# Substitutions in a minibinder against a DUF3737 family protein

## The starting design

The starting design is a 68-residue minibinder that lies along the C-terminal stretch of a DUF3737 family protein from Lacticaseibacillus paracasei. All structures and outcomes here come from computation, and no affinity has been measured.

Target sequence: MVTYNNRFFHGERPLFGQKHATIIGTTFGKGESPLKKCRHIKLNQSTFQCKYPLWFSQHIAVSNTIFETMARSGIWYTVDIAISDSAIQAPKTFRRNQDIRLKNVHFSDASESLWNCDHISLDHVQASGNYFGMNSTNIVADYLDLIGD

Starting binder: MSELRYRLRIRDALPDVLESIERLGDNTYRVVFRDGDRSVTAIAESPEPVDAEEMVARSKRFLRRNFG

In silico complex, binder last:
């Protein structure tokens, strides 16, 4: 188990292929594709400020983290991800995923998120946007507060 | 376009058969769609007063647009 505490990463594919890591208080700044092809990652109190976070990853736990507006198209092709007590400000988050669990998560721009996903559990999720959940299966919510057209 | 606000409880897939609708206020309804074990319970709020028939139609369009 590797621990990254209060770190700052930027550029292309920071921590590509990282396995068995705990990441605390860390910022993924300007760049792209942080934490691509990772597995067994625990991420806490962190911030994503760049596009394409957590693609092709698995066994991911995220808490108290912010995916800022520039973190567009995040979390695609990822299996087994749990996110709690977090904010997602960028659209097109979660596509072609399996086994997504969200608890106490706020999407300030939920547009075109949760597409083509399977096994989605939403527990106290708030979201504003359109086309939230298209082509997804096995969805359970208790509850989802959704505002849109 | 009018902004719609929904508080949803969803159990496995999107059903489209109306089970019940209850008016909670001028702009607010509880709408339940069910198909066997699959269900959606919605507290639906419109920015303007609407009748129950219109709220059912709006709710079906909203759910299809998001979960269809």
């Amino acid at each position: 188990m590797v621990t990254y505490n209060n770190r700052f990463f930027h550029g292309e594919r920071p921590l590509f292929g990282q396995k068995h890591a705990t990441i605390i208080g860390t910022t993924f700044g300007k760049g792209e594709s942080p934490l691509k092809k990772c597995r067994h990652i625990k991420l806490n109190q962190s911030t994503f400020q760049c596009k394409y976070p957590l693609w092709f990853s698995q066994h991911i736990a995220v808490s108290n983290t912010i995916f800022e507006t520039m973190a567009r198209s995040g979390i695609w092709y990822t299996v087994d991800i749990a996110i709690s007590d977090s904010a997602i400000q960028a659209p097109k988050t979660f596509r072609r995923n399996q086994d997504i669990r969200l608890k106490n998560v706020h999407f300030s721009d939920a547009s075109e998120s949760l597409w083509n996903c399977d096994h989605i559990s939403l527990d106290h999720v708030q979201a504003s946007g359109n086309y939230f959940g298209m082509n997804s299966t096995n969805i359970v919510a208790d509850y989802l507060d959704l505002i849109g057209d | 376009m009018s902004e719609l606000r929904y508080r949803l409880r969803i159990r496995d897939a999107l059903p489209d058969v109306l089970e019940s609708i209850e008016r909670l206020g001028d702009n607010t309804y509880r709408v339940v769609f069910r198909d066997g074990d699959r269900s959606v319970t919605a507290i639906a709020e419109s920015p303007e007063p609407v009748d129950a028939e219109e709220m059912v139609a709006r709710s079906k369009r909203f759910l299809r647009r998001n979960f269809g």

The binder's first strand runs antiparallel to the target's backbone. Binder residues Leu4, Tyr6, Leu8, Ile10 and Asp12 form main-chain hydrogen bonds with the target's Gly148, Leu146, Leu144, Ala141 and Ile139, respectively. Leu8 also rests against the target's Leu144, and Ile10 against its Ile139 and Ala141. The binder's Glu3 and Arg5 lie against target Ile147, and its Arg9 forms a salt bridge with target Asp142.

The end of the binder's helix supplies the rest of the interface. Phe62 covers the target's Leu146, Gly148 and Asp149, while Phe67 meets its Ile139, Leu144 and Leu146. The binder's Arg65, Asn66 and Gly68 engage the target loop from Tyr131 to Asn135, and Arg65 also bonds to the backbone of target Asp149.

Each mutant is made from the incumbent, the best design up to that point, and compared with it. Substitutions always refer to the binder.

## Tyr6Leu

With leucine replacing Tyr6 in the first strand, the mutant is expected to be a stronger binder. Either residue makes the same backbone hydrogen bond to the target's Leu146. Elsewhere, the binder's Arg9 settles against target Asp142, and its Phe67 loses touch with target Leu144.

These shifts do not clearly account for the gain. Since side chains alternate along a strand, position 6 should share a face with the binder's Leu8 and Ile10, and a smaller aliphatic group may fit there more easily than a ring. This mutant becomes the incumbent.

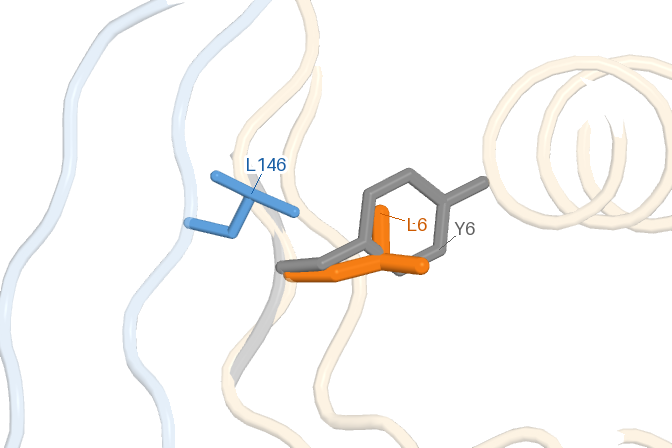
Tyr6Leu beside target Leu146, with the old side chain in gray, the new one in orange and the target in blue. These views use one predicted model apiece and draw its polar contacts as dashes; the text follows the consensus of the predictions, so the two can differ.

## Phe67Met

Phe67Met, at the end of the helix, is predicted to be severely damaging. The incumbent's phenylalanine touches the target's Gly133, Ile139 and Leu146. Methionine keeps Ile139 and reaches Leu144 but gives up the others, and the binder's Asn66 no longer lies against target Phe132. Methionine is also hydrophobic, so the likely problem is shape: a thin, flexible chain cannot fill the space as a flat ring does.

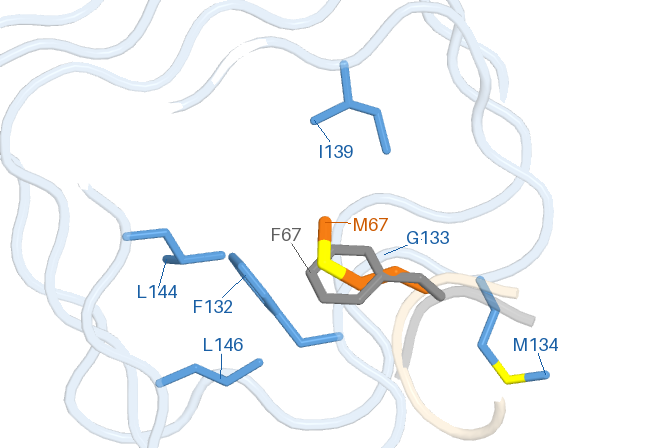
Phe67Met among target residues Phe132, Gly133, Met134, Ile139, Leu144 and Leu146.

## Asn66Leu

Changing the helix residue Asn66 to leucine puts the mutant far behind in the prediction. Asparagine hydrogen-bonds to the backbone of the target's Tyr131 and Phe132 and nestles against Phe132 and Leu146, while its own main chain bonds to Gly133 and Met134. The leucine mutant cannot be placed on the target with confidence. Leucine is similar in size but has no side-chain amide, so it probably leaves the loop's polar backbone groups covered and without partners.

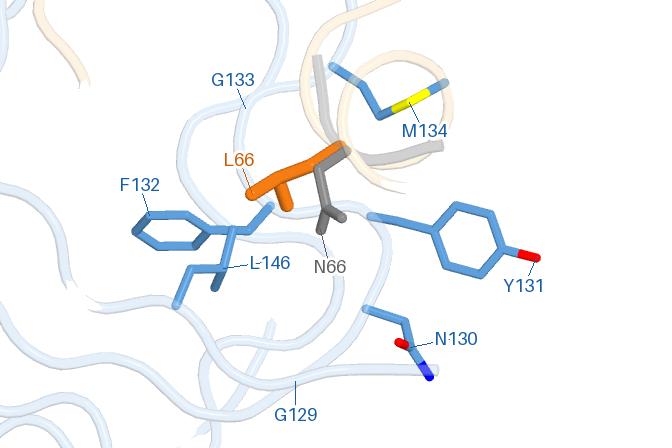
Asn66Leu, laid onto the incumbent's pose, with target residues Gly129 to Met134 and Leu146.

## Asp12Met

The Asp12Met mutant is expected to be a much weaker binder. Position 12 lies in the loop just after the first strand, and it keeps its backbone hydrogen bond to the target's Ile139, so the contacts offer no explanation. Aspartate often stabilizes turns by bonding to nearby backbone, and a long nonpolar side chain may hold this end of the strand less well.

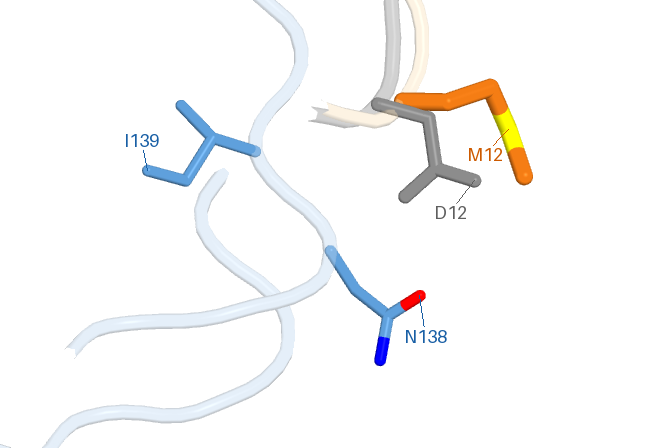
Asp12Met next to target Asn138 and Ile139.

## Leu4His

Histidine in place of Leu4, near the start of the first strand, comes out far behind in the prediction. The main-chain bond to the target's Gly148 survives, and no lost contact accounts for the drop. A polar, rigid ring may simply be a poor replacement for leucine on the strand's hydrophobic face.

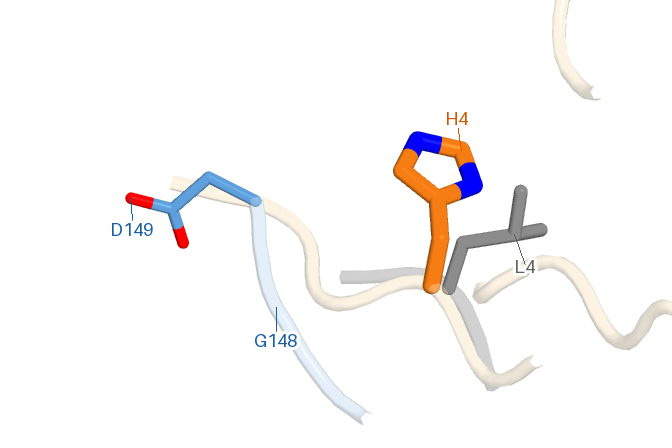
Leu4His near target Gly148 and Asp149.

## Leu6Arg

Leu6Arg is predicted to be highly damaging. Where the incumbent's leucine pairs through its backbone with target Leu146, the arginine mutant has no reliable modelled position on the target. A long, charged side chain on the same face as the binder's Leu4 and Leu8 plausibly disturbs the nonpolar packing that supports the strand.

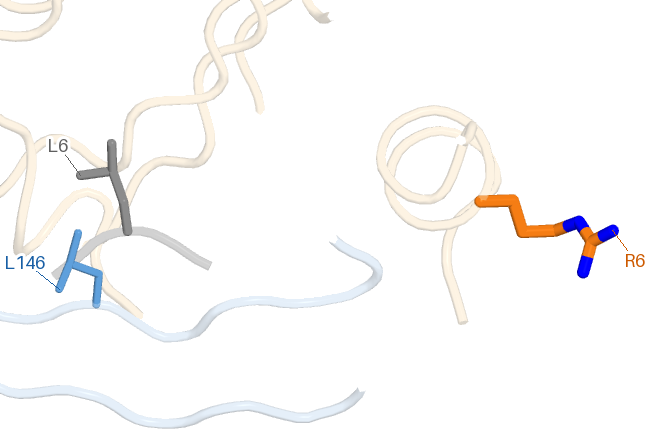
Leu6Arg, laid onto the incumbent's pose, beside target Leu146.

## Phe67Glu

With glutamate at position 67, the design is expected to be a far weaker binder. The prediction finds no convincing arrangement of the complex, so new contacts cannot be read from it. Phenylalanine sits against the target's Gly133, Ile139 and Leu146, whose side chains offer nothing to balance a charge. Burying a carboxylate there would probably cost a great deal of hydration energy.

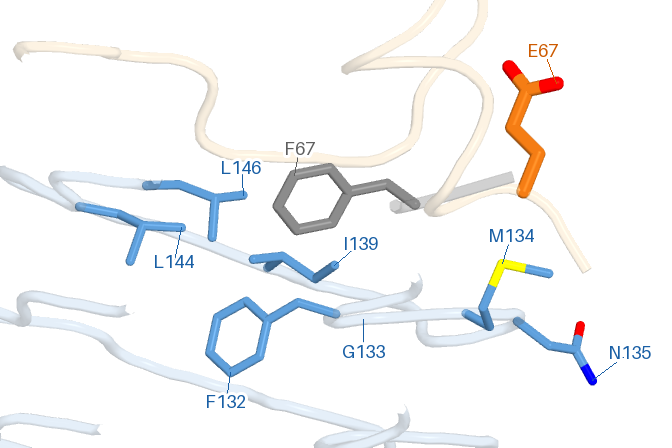
Phe67Glu, laid onto the incumbent's pose, with target residues Phe132 to Asn135, Ile139, Leu144 and Leu146.

## Leu4Ile

Swapping Leu4 for its isomer isoleucine leaves the mutant behind in the prediction, though by less than histidine does. The backbone bond to target Gly148 remains, while farther along the strand the binder's Arg9 stops lying closely against target Asp142. The link between that distant change and the outcome is unclear. Taken together, the two substitutions suggest that nonpolar character helps at position 4 and that leucine's branching pattern matters too.

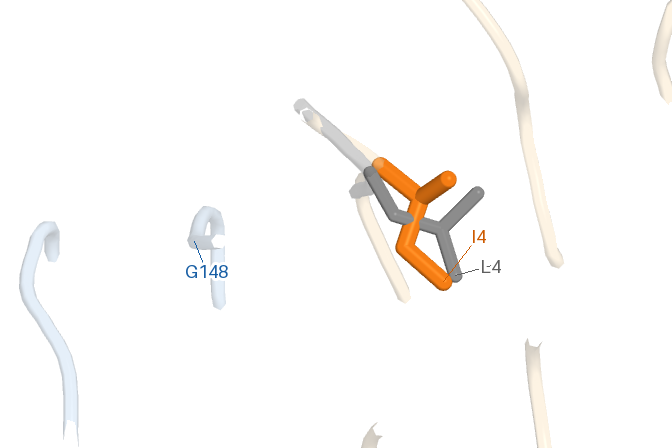
Leu4Ile beside target Gly148.

## Phe67Leu

Phe67Leu is predicted to be damaging, but less so than methionine or glutamate at this position. Leucine gives up the ring's contacts with the target's Gly133, Ile139 and Leu146. It touches Phe132 and Leu144 instead and forms a main-chain hydrogen bond with Phe132.

Its neighbours in the binder also loosen. Arg65 no longer rests on target Tyr131, and Asn66 loses both its packing against Phe132 and its backbone bond to Gly133. A compact hydrophobic group seems to be a partial stand-in for the ring, at the price of reseating the end of the helix.

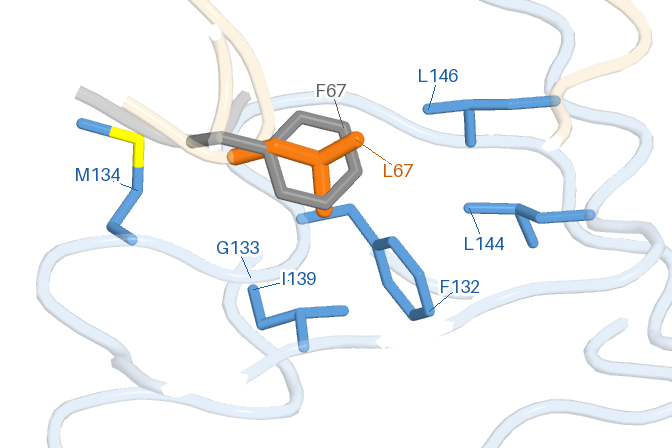
Phe67Leu among target residues Phe132, Gly133, Met134, Ile139, Leu144 and Leu146.

## Leu6Phe

Phenylalanine at position 6 is expected to make a much weaker binder. The backbone bond to target Leu146 is unchanged, so the contacts do not reveal the cause. Leucine is now preferred to tyrosine, arginine and phenylalanine, all of them larger. This suggests limited room, where being hydrophobic is not enough.

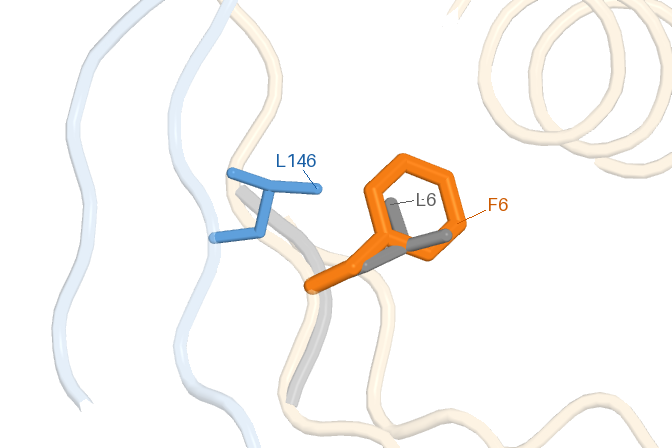
Leu6Phe beside target Leu146.

## Arg64Lys

Arg64Lys, in the helix, is predicted to be tolerated, with essentially no change. Arginine only grazes the target's Met134, and lysine makes no lasting contact. The positive charge is preserved, and the lost touch is apparently too slight to matter. The incumbent keeps Arg64.

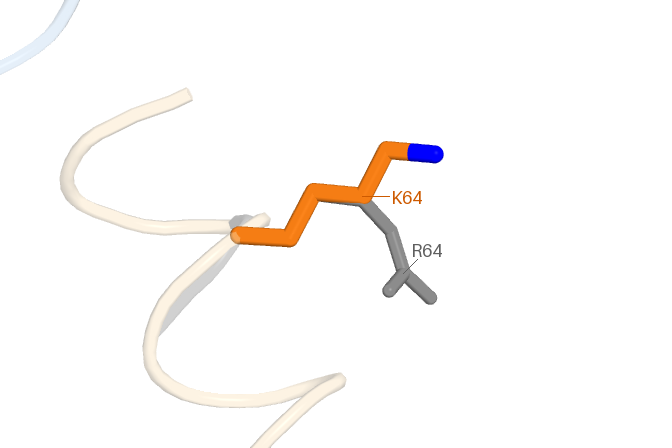
Arg64Lys, with no target residue close enough to be drawn.

## Phe67Tyr

The Phe67Tyr mutant comes out far behind in the prediction. Although it adds only a hydroxyl to the ring that meets the target's Gly133, Ile139 and Leu146, its placement on the target becomes uncertain. The hydroxyl may crowd the site or be buried without a hydrogen-bonding partner. All the replacements at position 67 are consistent with a snug, nonpolar space that closely matches phenylalanine.

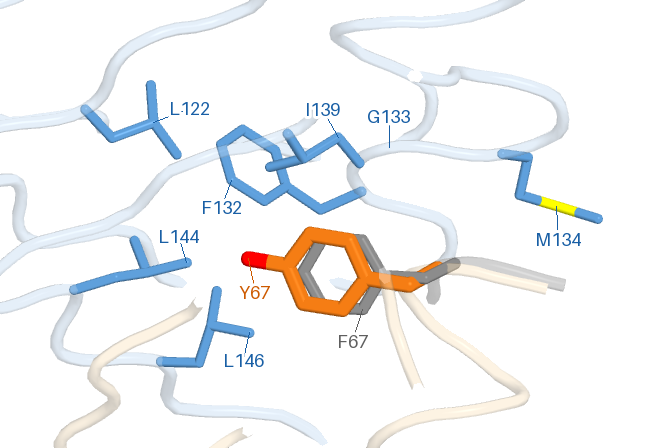
Phe67Tyr, with target residues Leu122, Phe132, Gly133, Met134, Ile139, Leu144 and Leu146.

## Arg11Asp

Reversing the charge at the end of the first strand with Arg11Asp is predicted to be advantageous. Both side chains merely brush the target's Ile139, so direct contacts do not explain the improvement. Simple attraction is also unlikely, since the target's nearby charged residues, Asp142 and Asp145, are acidic.

One possibility lies within the binder. Arg5, Arg7, Arg9 and Arg11 should line the same face of the strand, and an aspartate could ease their mutual repulsion. This mutant becomes the incumbent, carrying both Tyr6Leu and Arg11Asp.

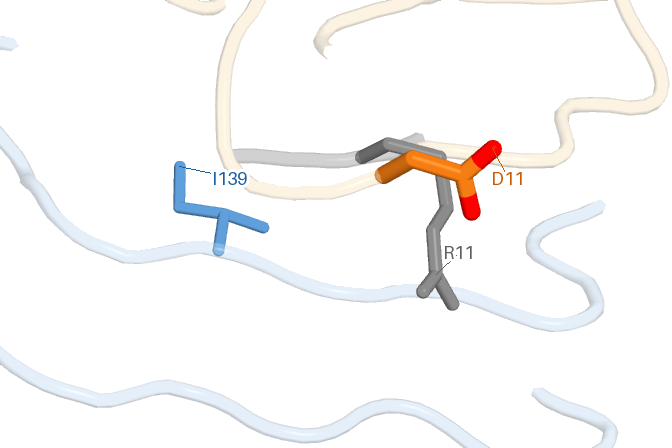
Arg11Asp beside target Ile139.

## Asp51Ser

Asp51Ser comes out level with the incumbent in the prediction. Neither residue at this loop position keeps contact with the target, which probably explains why removing the charge matters little. The binder's Phe67 regains a contact with target Leu146 that the current incumbent lacks, but without a clear benefit. The substitution is not carried forward.

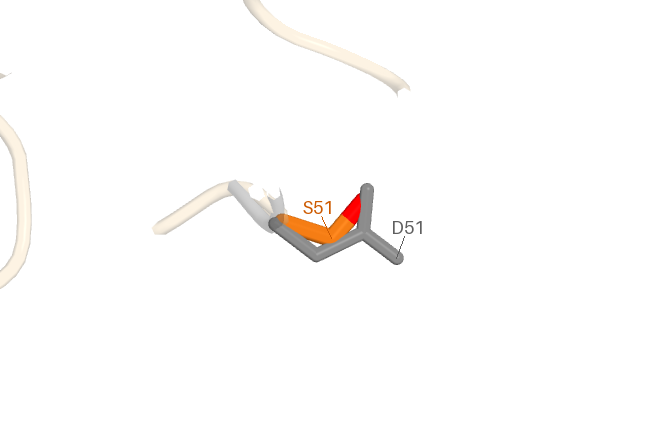
Asp51Ser, with no target residue near enough to show.

## Thr28Val

Valine for Thr28, in the binder's third strand, is predicted to be tolerated, with no real gain or loss. The position stays clear of the target in both designs. The two residues have similar branched shapes that suit a strand, so the fold is probably little disturbed. The incumbent stands.

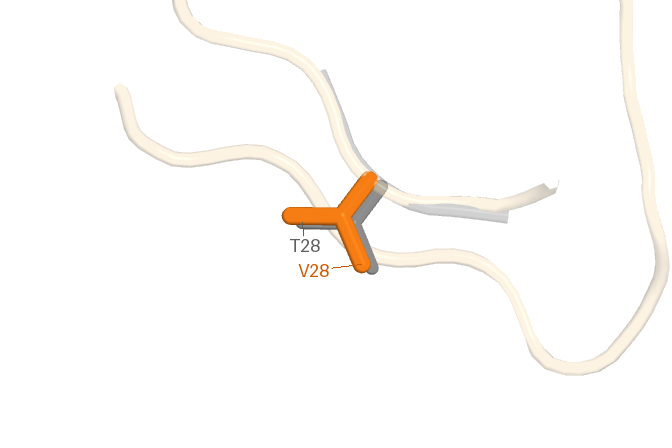
Thr28Val, which has no target residue within drawing range.

## Met1Lys

The Met1Lys mutant is expected to bind about as well as the incumbent. Methionine at the binder's N-terminus leans on the target's terminal Asp149, whereas lysine forms no persistent contact despite its complementary charge. Chain ends are often mobile, which may be why this contact counts for little. Met1 is retained.

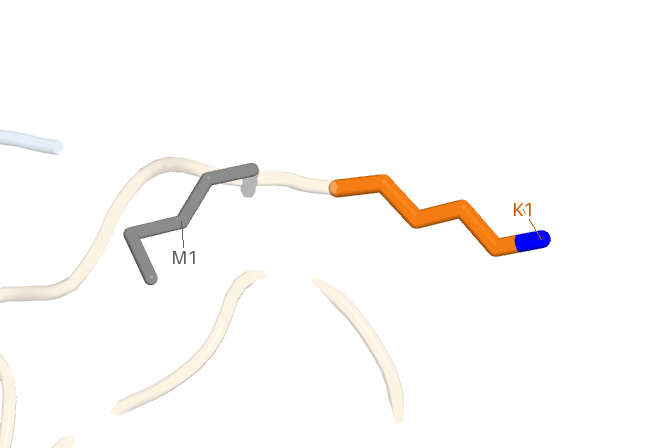
Met1Lys, with the old binder laid onto the new pose and no target residue close enough to be drawn.

## The final design

The best design combines Tyr6Leu and Arg11Asp. It is expected to be a much stronger binder than the starting design, and its interface is predicted with confidence.

Final binder: MSELRLRLRIDDALPDVLESIERLGDNTYRVVFRDGDRSVTAIAESPEPVDAEEMVARSKRFLRRNFG

The strand pairing and the helix's hold on the target loop persist. Among the differences from the start, the binder's Arg5 forms a salt bridge with target Asp145, and its Arg7 lies against target Tyr143.

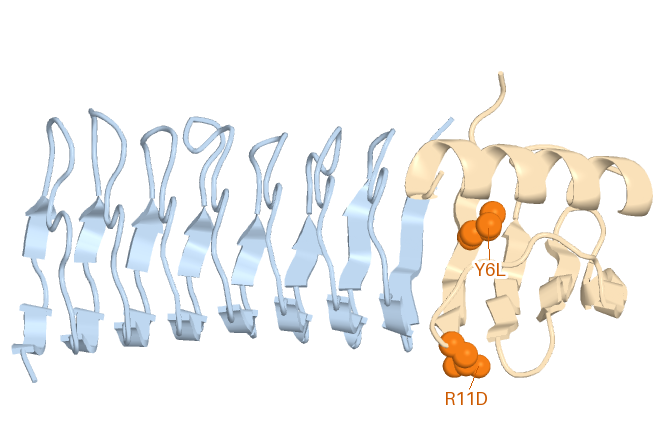
The final complex, with the target in pale blue, the binder in pale orange and the side chains that differ from the start as orange spheres.

## What this target wants from a binder

The predictions favor a strand that pairs with the target's backbone from Ile139 to Gly148, together with a helix end that engages its Tyr131 to Asn135 loop. On the binder's strand, they prefer leucine at positions 4 and 6 and aspartate at 11 and 12. These preferences appear even though the backbone bonds often look identical, so a list of contacts is an incomplete guide.

At the end of the binder's helix, the predictions favor the amide of Asn66 against the target's loop backbone and the plain aromatic ring of Phe67 beside target Gly133 and Ile139. The binder's Leu8, Ile10 and Phe62 add hydrophobic contact, Arg5 and Arg9 pair with target aspartates, and Arg65 reaches target Tyr131 and Asp149, though none of these is tested by substitution.

The changes to avoid, by these predictions, are histidine or isoleucine at binder position 4, a ring or arginine at 6, methionine at 12 and leucine at 66. At 67, smaller, more flexible and more polar replacements all fall short. Binder positions 1, 28, 51 and 64 accept the substitutions tried but show no predicted gain from them.